# Fitting a nanobody to a helical DUF4398 surface

A helical protein surface poses a chemical problem: greasy side chains that gain from burial lie beside charged ones that are costly to strip of water. A binder's loops have to suit both at once. Our target is a DUF4398 domain-containing protein from Pseudomonadota, and our binder is a nanobody. Every structure and every effect on binding here comes from a prediction model, not a laboratory experiment.

Here is the target: MKNSPVLMMWLTLLCASVQAADMDAFFANAKNEKGFAASTAAGQVVAGRQRIMAACAEAKTKNPAADCACVERELGQVSDRTFYYESVLAYQAYREKVEALEADDQARYAQLKQQHAQRLSLSRRLETACGKF

And here is the starting nanobody: QVQLQESGGGLVQAGGSLRLSCAASGSTQFIVSMGWYRQAPGKEREFVAGISFRGRTNYADSVKGRFTISRDNDTVYLQMNSLKPEDTAVYYCAARQPLFGLADRLNYYWGQGTQVTVSS

A model of the two together, with the target as the first chain:
Amino acid sequence: MKNSPVLMMWLTLLCASVQAADMDAFFANAKNEKGFAASTAAGQVVAGRQRIMAACAEAKTKNPAADCACVERELGQVSDRTFYYESVLAYQAYREKVEALEADDQARYAQLKQQHAQRLSLSRRLETACGKF
Amino acid sequence: QVQLQESGGGLVQAGGSLRLSCAASGSTQFIVSMGWYRQAPGKEREFVAGISFRGRTNYADSVKGRFTISRDNDTVYLQMNSLKPEDTAVYYCAARQPLFGLADRLNYYWGQGTQVTVSS
């Protein structure tokens, strides 16, 4: 039986836990490779890493238990390709949730929250290894 | 990464109008909202008006009906009508985007501010 585009899209999202294959598919799209190269050349990847460290330093002024040395070490083990990929996904996830909220679509909002929480993400990696900041 | 440049501030009599502008440049493709905040001497910075990437607007109660926020590409405007001496402050443009790699955190970029002075 052929699924509707909407049903197929939901099934694809449920399989999104295969993050390595998703990243390979992401970069197989030439537009995303070009975006990565352009962001790297513009210094945006480096600046993005620096902003995470600045956010941790700011949080540490209110919570001295924040472990920014751990965050820096864990970020250093993340490739620029993975960092860029996670950043684009974070942006897309944010936009999708805002769109659902602005449309007052509570069911879609709850589903998007669950799907995004199930993906392996940089924020979950940092929190698991280093705690919250 | 993102630079914000405000303009349009100045001195105006109570009941008058001003139009503030804020041009965003740099890595603007990830901005999810822009807005205006203000800070009067000795007070904390407070929200004035915001506009999302979809065009949804929000206003502080103290300015509703008098101020209008709008956007044209990467430039936002604040039309301020029926100005009161209480509106005297430095007005800051702000832009928000998700912190790179962290979906649940927002990063703010701030302009240098523009002075608005409303005399009685």

We number residues sequentially along each chain, without an antibody numbering scheme. Each round mutates the best design so far, which we call the parent sequence. At the outset, the model cannot place the nanobody on the target with confidence.

## Round 1: S27A+L99R

Against the parent sequence, S27A+L99R is predicted to bind worse. The binder loses a hydroxyl in CDR1 and trades a hydrocarbon for a positive charge in CDR3. Neither design docks reliably, so contacts cannot tell us why.

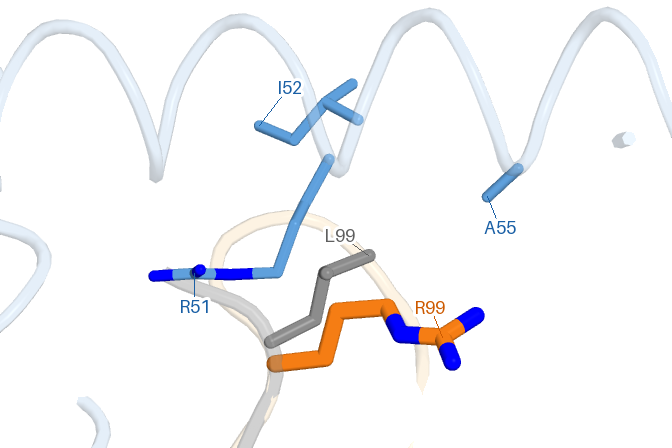
Binder mutation L99R, with the old side chain in gray, the new one in orange, and target R51, I52 and A55 in blue. These views use one predicted model apiece and draw its polar contacts as dashes; the text follows the consensus of the predictions, so the two can differ.

## Round 2: R54D+L106M

When we introduce R54D+L106M, predicted binding declines. One mutation reverses a charge in CDR2, and the other puts a more flexible chain in CDR3. With the placement still uncertain, we cannot blame either alone.

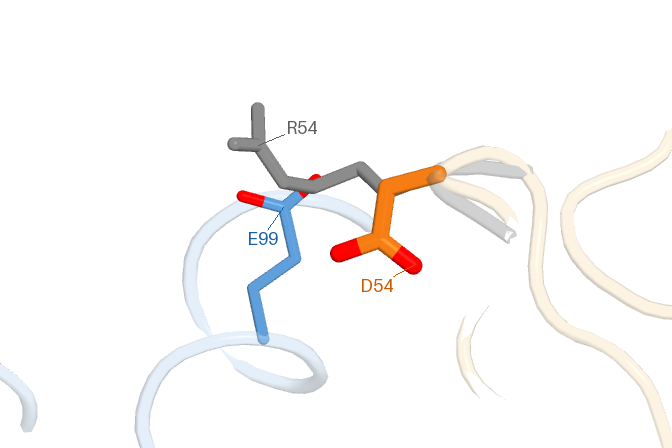
R54D with target E99, the old binder overlaid on the new pose.

## Round 3: L99M

With L99M, computed binding comes out about equal to that of the parent sequence. This CDR3 swap preserves greasiness and approximate size, and no dependable pose emerges. We keep leucine.

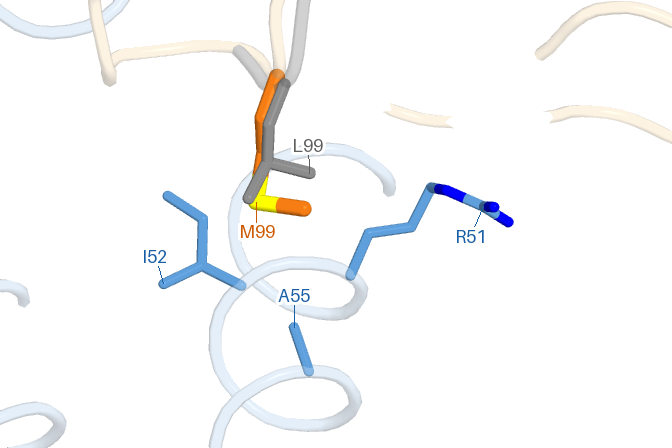
L99M with target R51, I52 and A55.

## Round 4: F30L+Y109A

The binder with F30L+Y109A underperforms the parent sequence in the model. It gives up two aromatic rings, in CDR1 and CDR3, but we have no trustworthy interface to interpret.

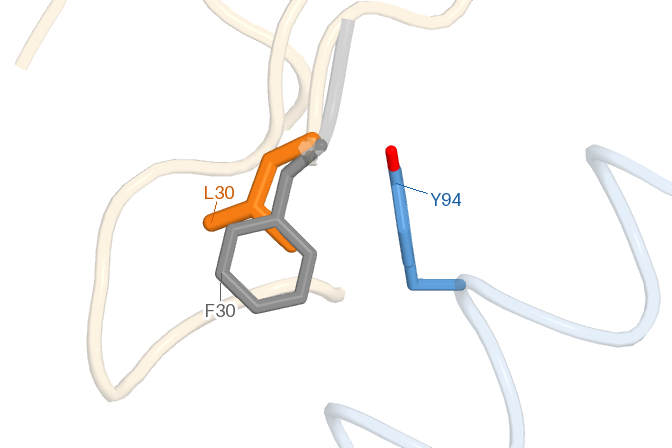
F30L with target Y94, the old binder overlaid on the new pose.

## Round 5: F30I+G101H

F30I+G101H likely makes a poorer binder, by prediction. A branched chain replaces the CDR1 ring, and a CDR3 glycine acquires a polar ring. Docking remains unresolved, and the starting design is still our parent sequence.

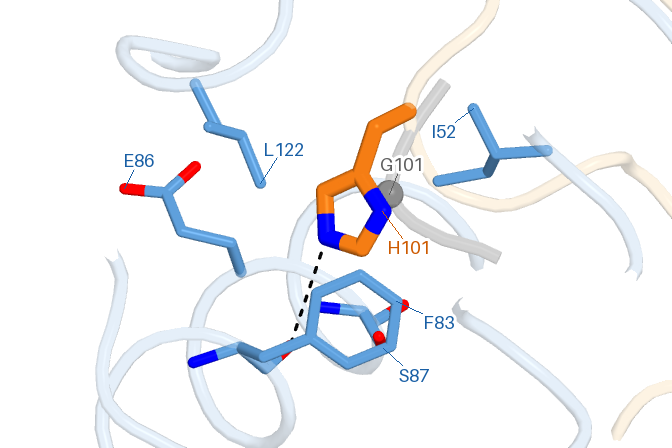
G101H with target I52, F83, E86, S87 and L122.

## Round 6: F100V+N107S

For the F100V+N107S variant, predicted binding improves greatly, and at last we have a credible pose. Both mutations shrink CDR3 side chains. Binder V100 nestles against target F83, E86 and S87, while binder S107 only grazes target R51.

Perhaps compact valine fits against this helix where phenylalanine cannot, though the mutations arrive together and we cannot divide the credit. Both go into the new parent sequence.

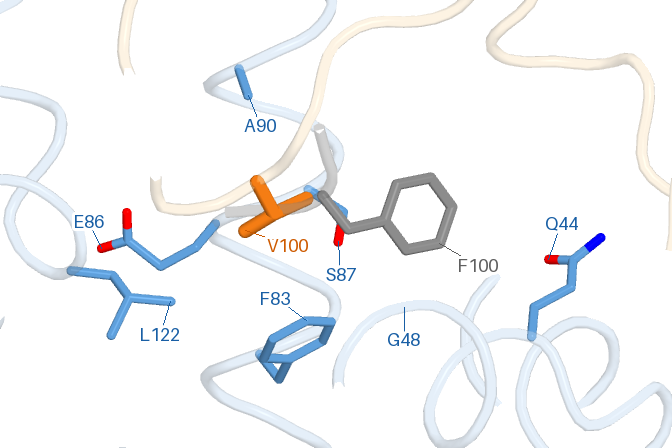
F100V with target residues including F83, E86 and S87.

## Round 7: V32I

Compared with that parent sequence, V32I is predicted to bind worse. Either side chain at this CDR1 position rests against target Y91 and Y94. Elsewhere, binder S52 gains a hydrogen bond to target E102, and binder F53 and P98 reach target E99 and Y91, respectively.

Those gains do not explain a decline. The extra carbon may simply fit less comfortably against the tyrosines, and valine stays.

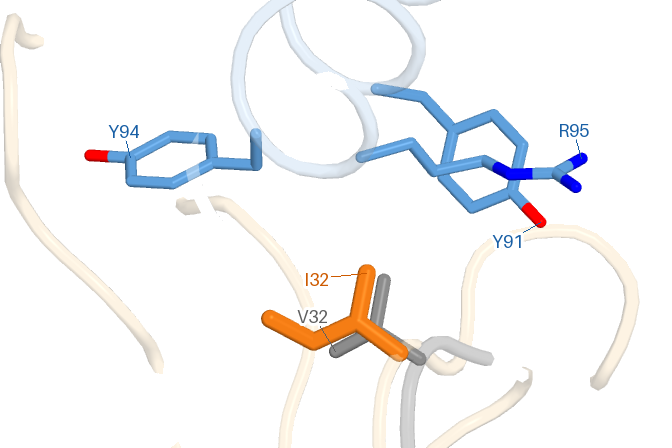
V32I with target Y91, Y94 and R95.

## Round 8: F30S

When F30S enters the parent sequence, modelled binding falls sharply. Binder F30, in CDR1, lies across target S87, V88 and Y91, and with serine the model no longer settles on a pose. A small polar group presumably cannot replace the ring's broad nonpolar face, so we retain phenylalanine.

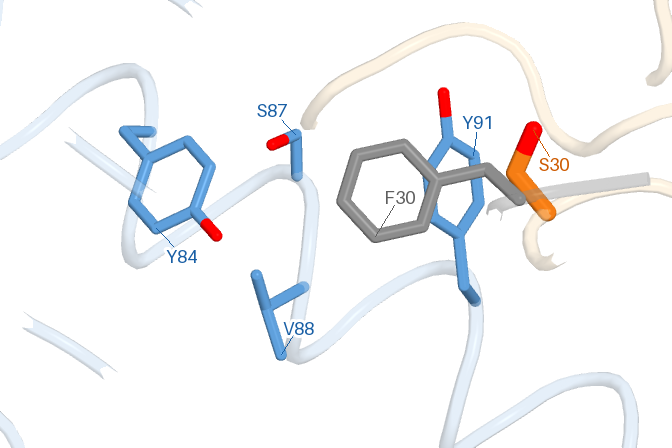
F30S with target Y84, S87, V88 and Y91.

## Round 9: L106Y

With L106Y, predicted binding comes out far weaker. Leucine and tyrosine at this CDR3 position both lean on target Y94, so the contacts leave the drop unexplained. A rigid, larger ring may be harder to accommodate. We keep leucine.

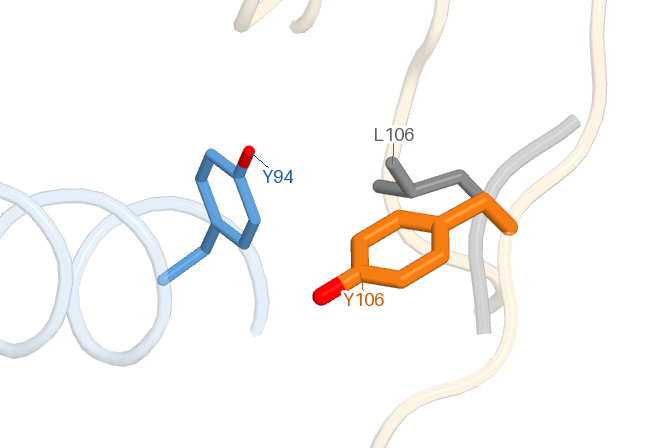
L106Y with target Y94.

## Round 10: Q29L+F53W

The binder with Q29L+F53W falls far behind the parent sequence in the prediction. Binder Q29, in CDR1, only brushes target Y91, whereas binder F53, in CDR2, sits against target R95 and V98. After the swap, the pose becomes unreliable. Tryptophan could be too bulky, but the loss of glutamine could also matter, and we keep neither mutation.

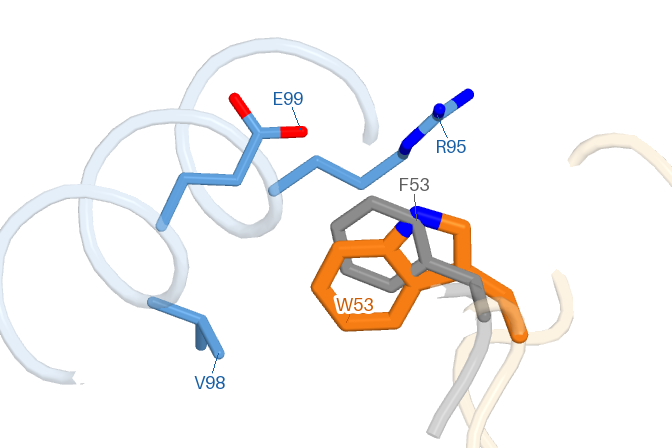
F53W with target R95, V98 and E99.

## Round 11: G101L

G101L likely gives a much poorer binder, according to the model. In the parent sequence, the backbone of this CDR3 glycine hydrogen-bonds to target S123. With leucine, no convincing pose survives. The loop may need glycine's backbone freedom, or the close approach that having no side chain allows.

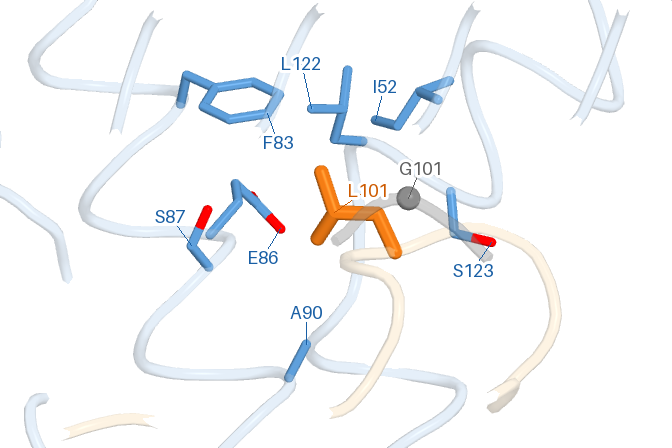
G101L with target residues including I52, F83, L122 and S123.

## Round 12: L99I+G101Y

For the L99I+G101Y variant, computed binding deteriorates badly. Binder L99 had rested on target R51 and binder G101 had bonded to target S123, but the variant cannot be placed reliably. Crowding at binder position 101 would fit the previous round, although isoleucine's branching may contribute. The parent sequence stands.

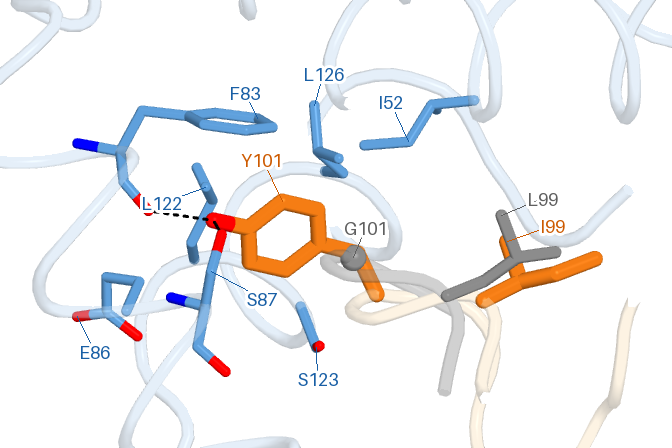
L99I+G101Y with target residues including I52, F83, L122 and S123.

## Round 13: S52N

Set against the parent sequence, S52N is predicted to bind far better. Serine at this CDR2 position hardly reaches target E102, while asparagine forms a hydrogen bond with it. The longer amide plausibly closes the gap and offers the carboxylate a donor.

Other contacts appear too: binder F30 meets target Q44, binder F53 meets target E99, and binder R105 hydrogen-bonds to the backbone of target F133. We carry S52N forward.

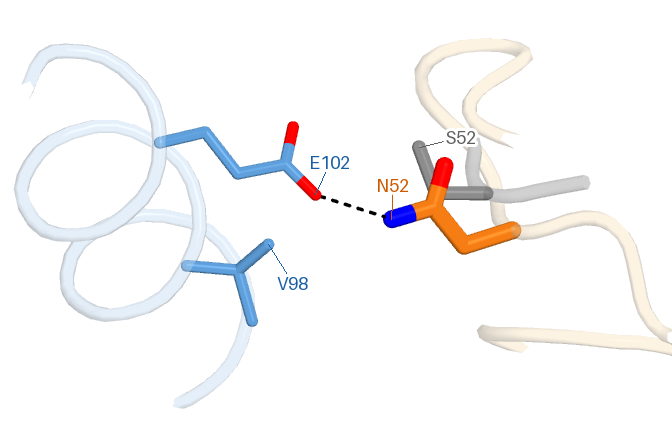
S52N with target V98 and E102.

## Round 14: G101M

When we add G101M to the new parent sequence, predicted binding declines. Methionine keeps the backbone bond to target S123 and nestles among target I52, F83, L122 and L126. At target Q44, a hydrogen bond from binder S27 appears while contact with binder F30 disappears.

Notice that extra hydrophobic contact does not guarantee a gain. A flexible chain may squeeze in where leucine seemingly cannot, yet still strain the loop. Glycine stays.

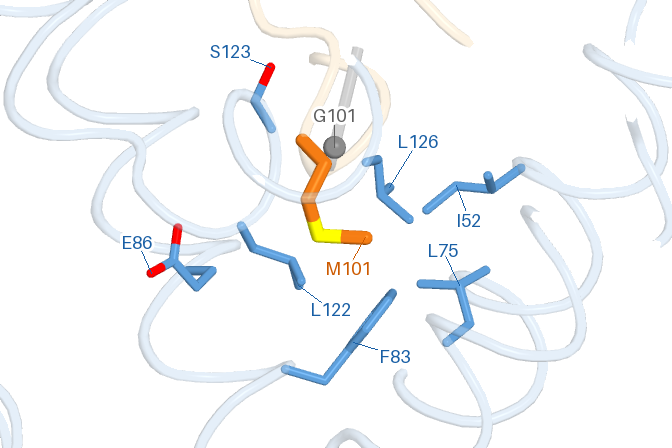
G101M with target residues including I52, F83, L122, S123 and L126.

## Round 15: A103R+D104W

With A103R+D104W, computed binding comes out stronger than for the parent sequence. In CDR3, binder A103 only skims target S123, whereas arginine stretches along target A117 and L120 and forms a salt bridge with target E127. Binder D104 surrenders its salt bridge to target K97, but tryptophan lies against target K97, Y109, L112, K113 and H116, hydrogen-bonding to that histidine.

Elsewhere, binder S27 and Q97 gain hydrogen bonds to target Q44, and binder P98 meets target Y91. The contacts from binder F53 to target E99 and from binder R105 to target F133 are lost. Broader burial and a new charge pair may outweigh the losses, though neither mutation is tested alone. We keep both.

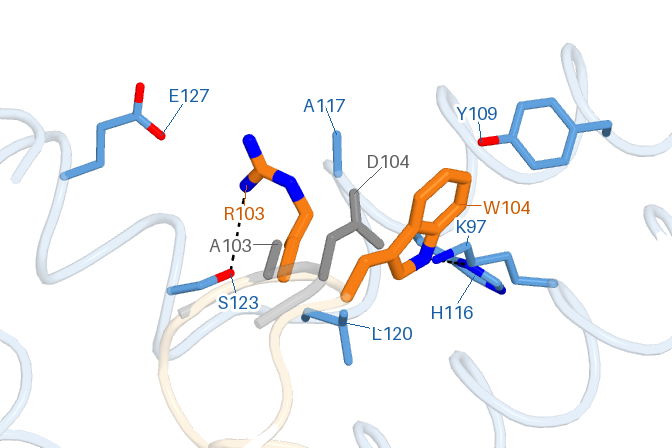
A103R+D104W with target residues including K97, Y109, H116, L120 and E127.

## What this target asks of a binder

Our best design carries S52N+F100V+A103R+D104W+N107S. It is predicted to bind far better than the starting nanobody, with a confidently modelled interface.

Here is its sequence: QVQLQESGGGLVQAGGSLRLSCAASGSTQFIVSMGWYRQAPGKEREFVAGINFRGRTNYADSVKGRFTISRDNDTVYLQMNSLKPEDTAVYYCAARQPLVGLRWRLSYYWGQGTQVTVSS

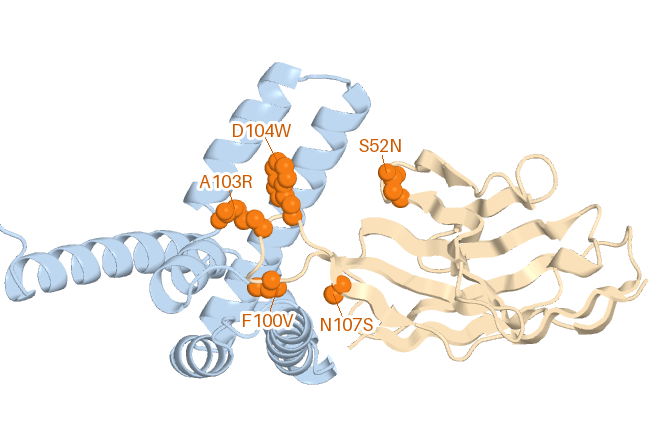
The whole final complex, with the target in pale blue, the binder in pale orange, and side chains that differ from the start as orange spheres.

The predictions favor a closely fitted nonpolar center. Binder F30 lays a ring across target Y84, S87, V88 and Y91, while binder V32, P98 and L106 cover target Y94 with modest aliphatic side chains. Binder V100 sits compactly by target F83, L99 meets target R51 and I52, and F53 covers target R95 and V98.

Around that center, they favor matched polar partners. Target E102 takes a hydrogen bond from binder N52 and a salt bridge from binder R54. Target Q44 bonds with binder S27 and Q97, and target R51 with binder Y109 and the backbone of binder Y108. As a pair, binder R103 and W104 supply a positive charge for target E127 and a broad ring for the patch around target K97 and H116.

What should we avoid? The predictions argue against shrinking binder F30 to serine, enlarging binder V32 or L106, and replacing binder G101, even when the new side chain makes more contacts.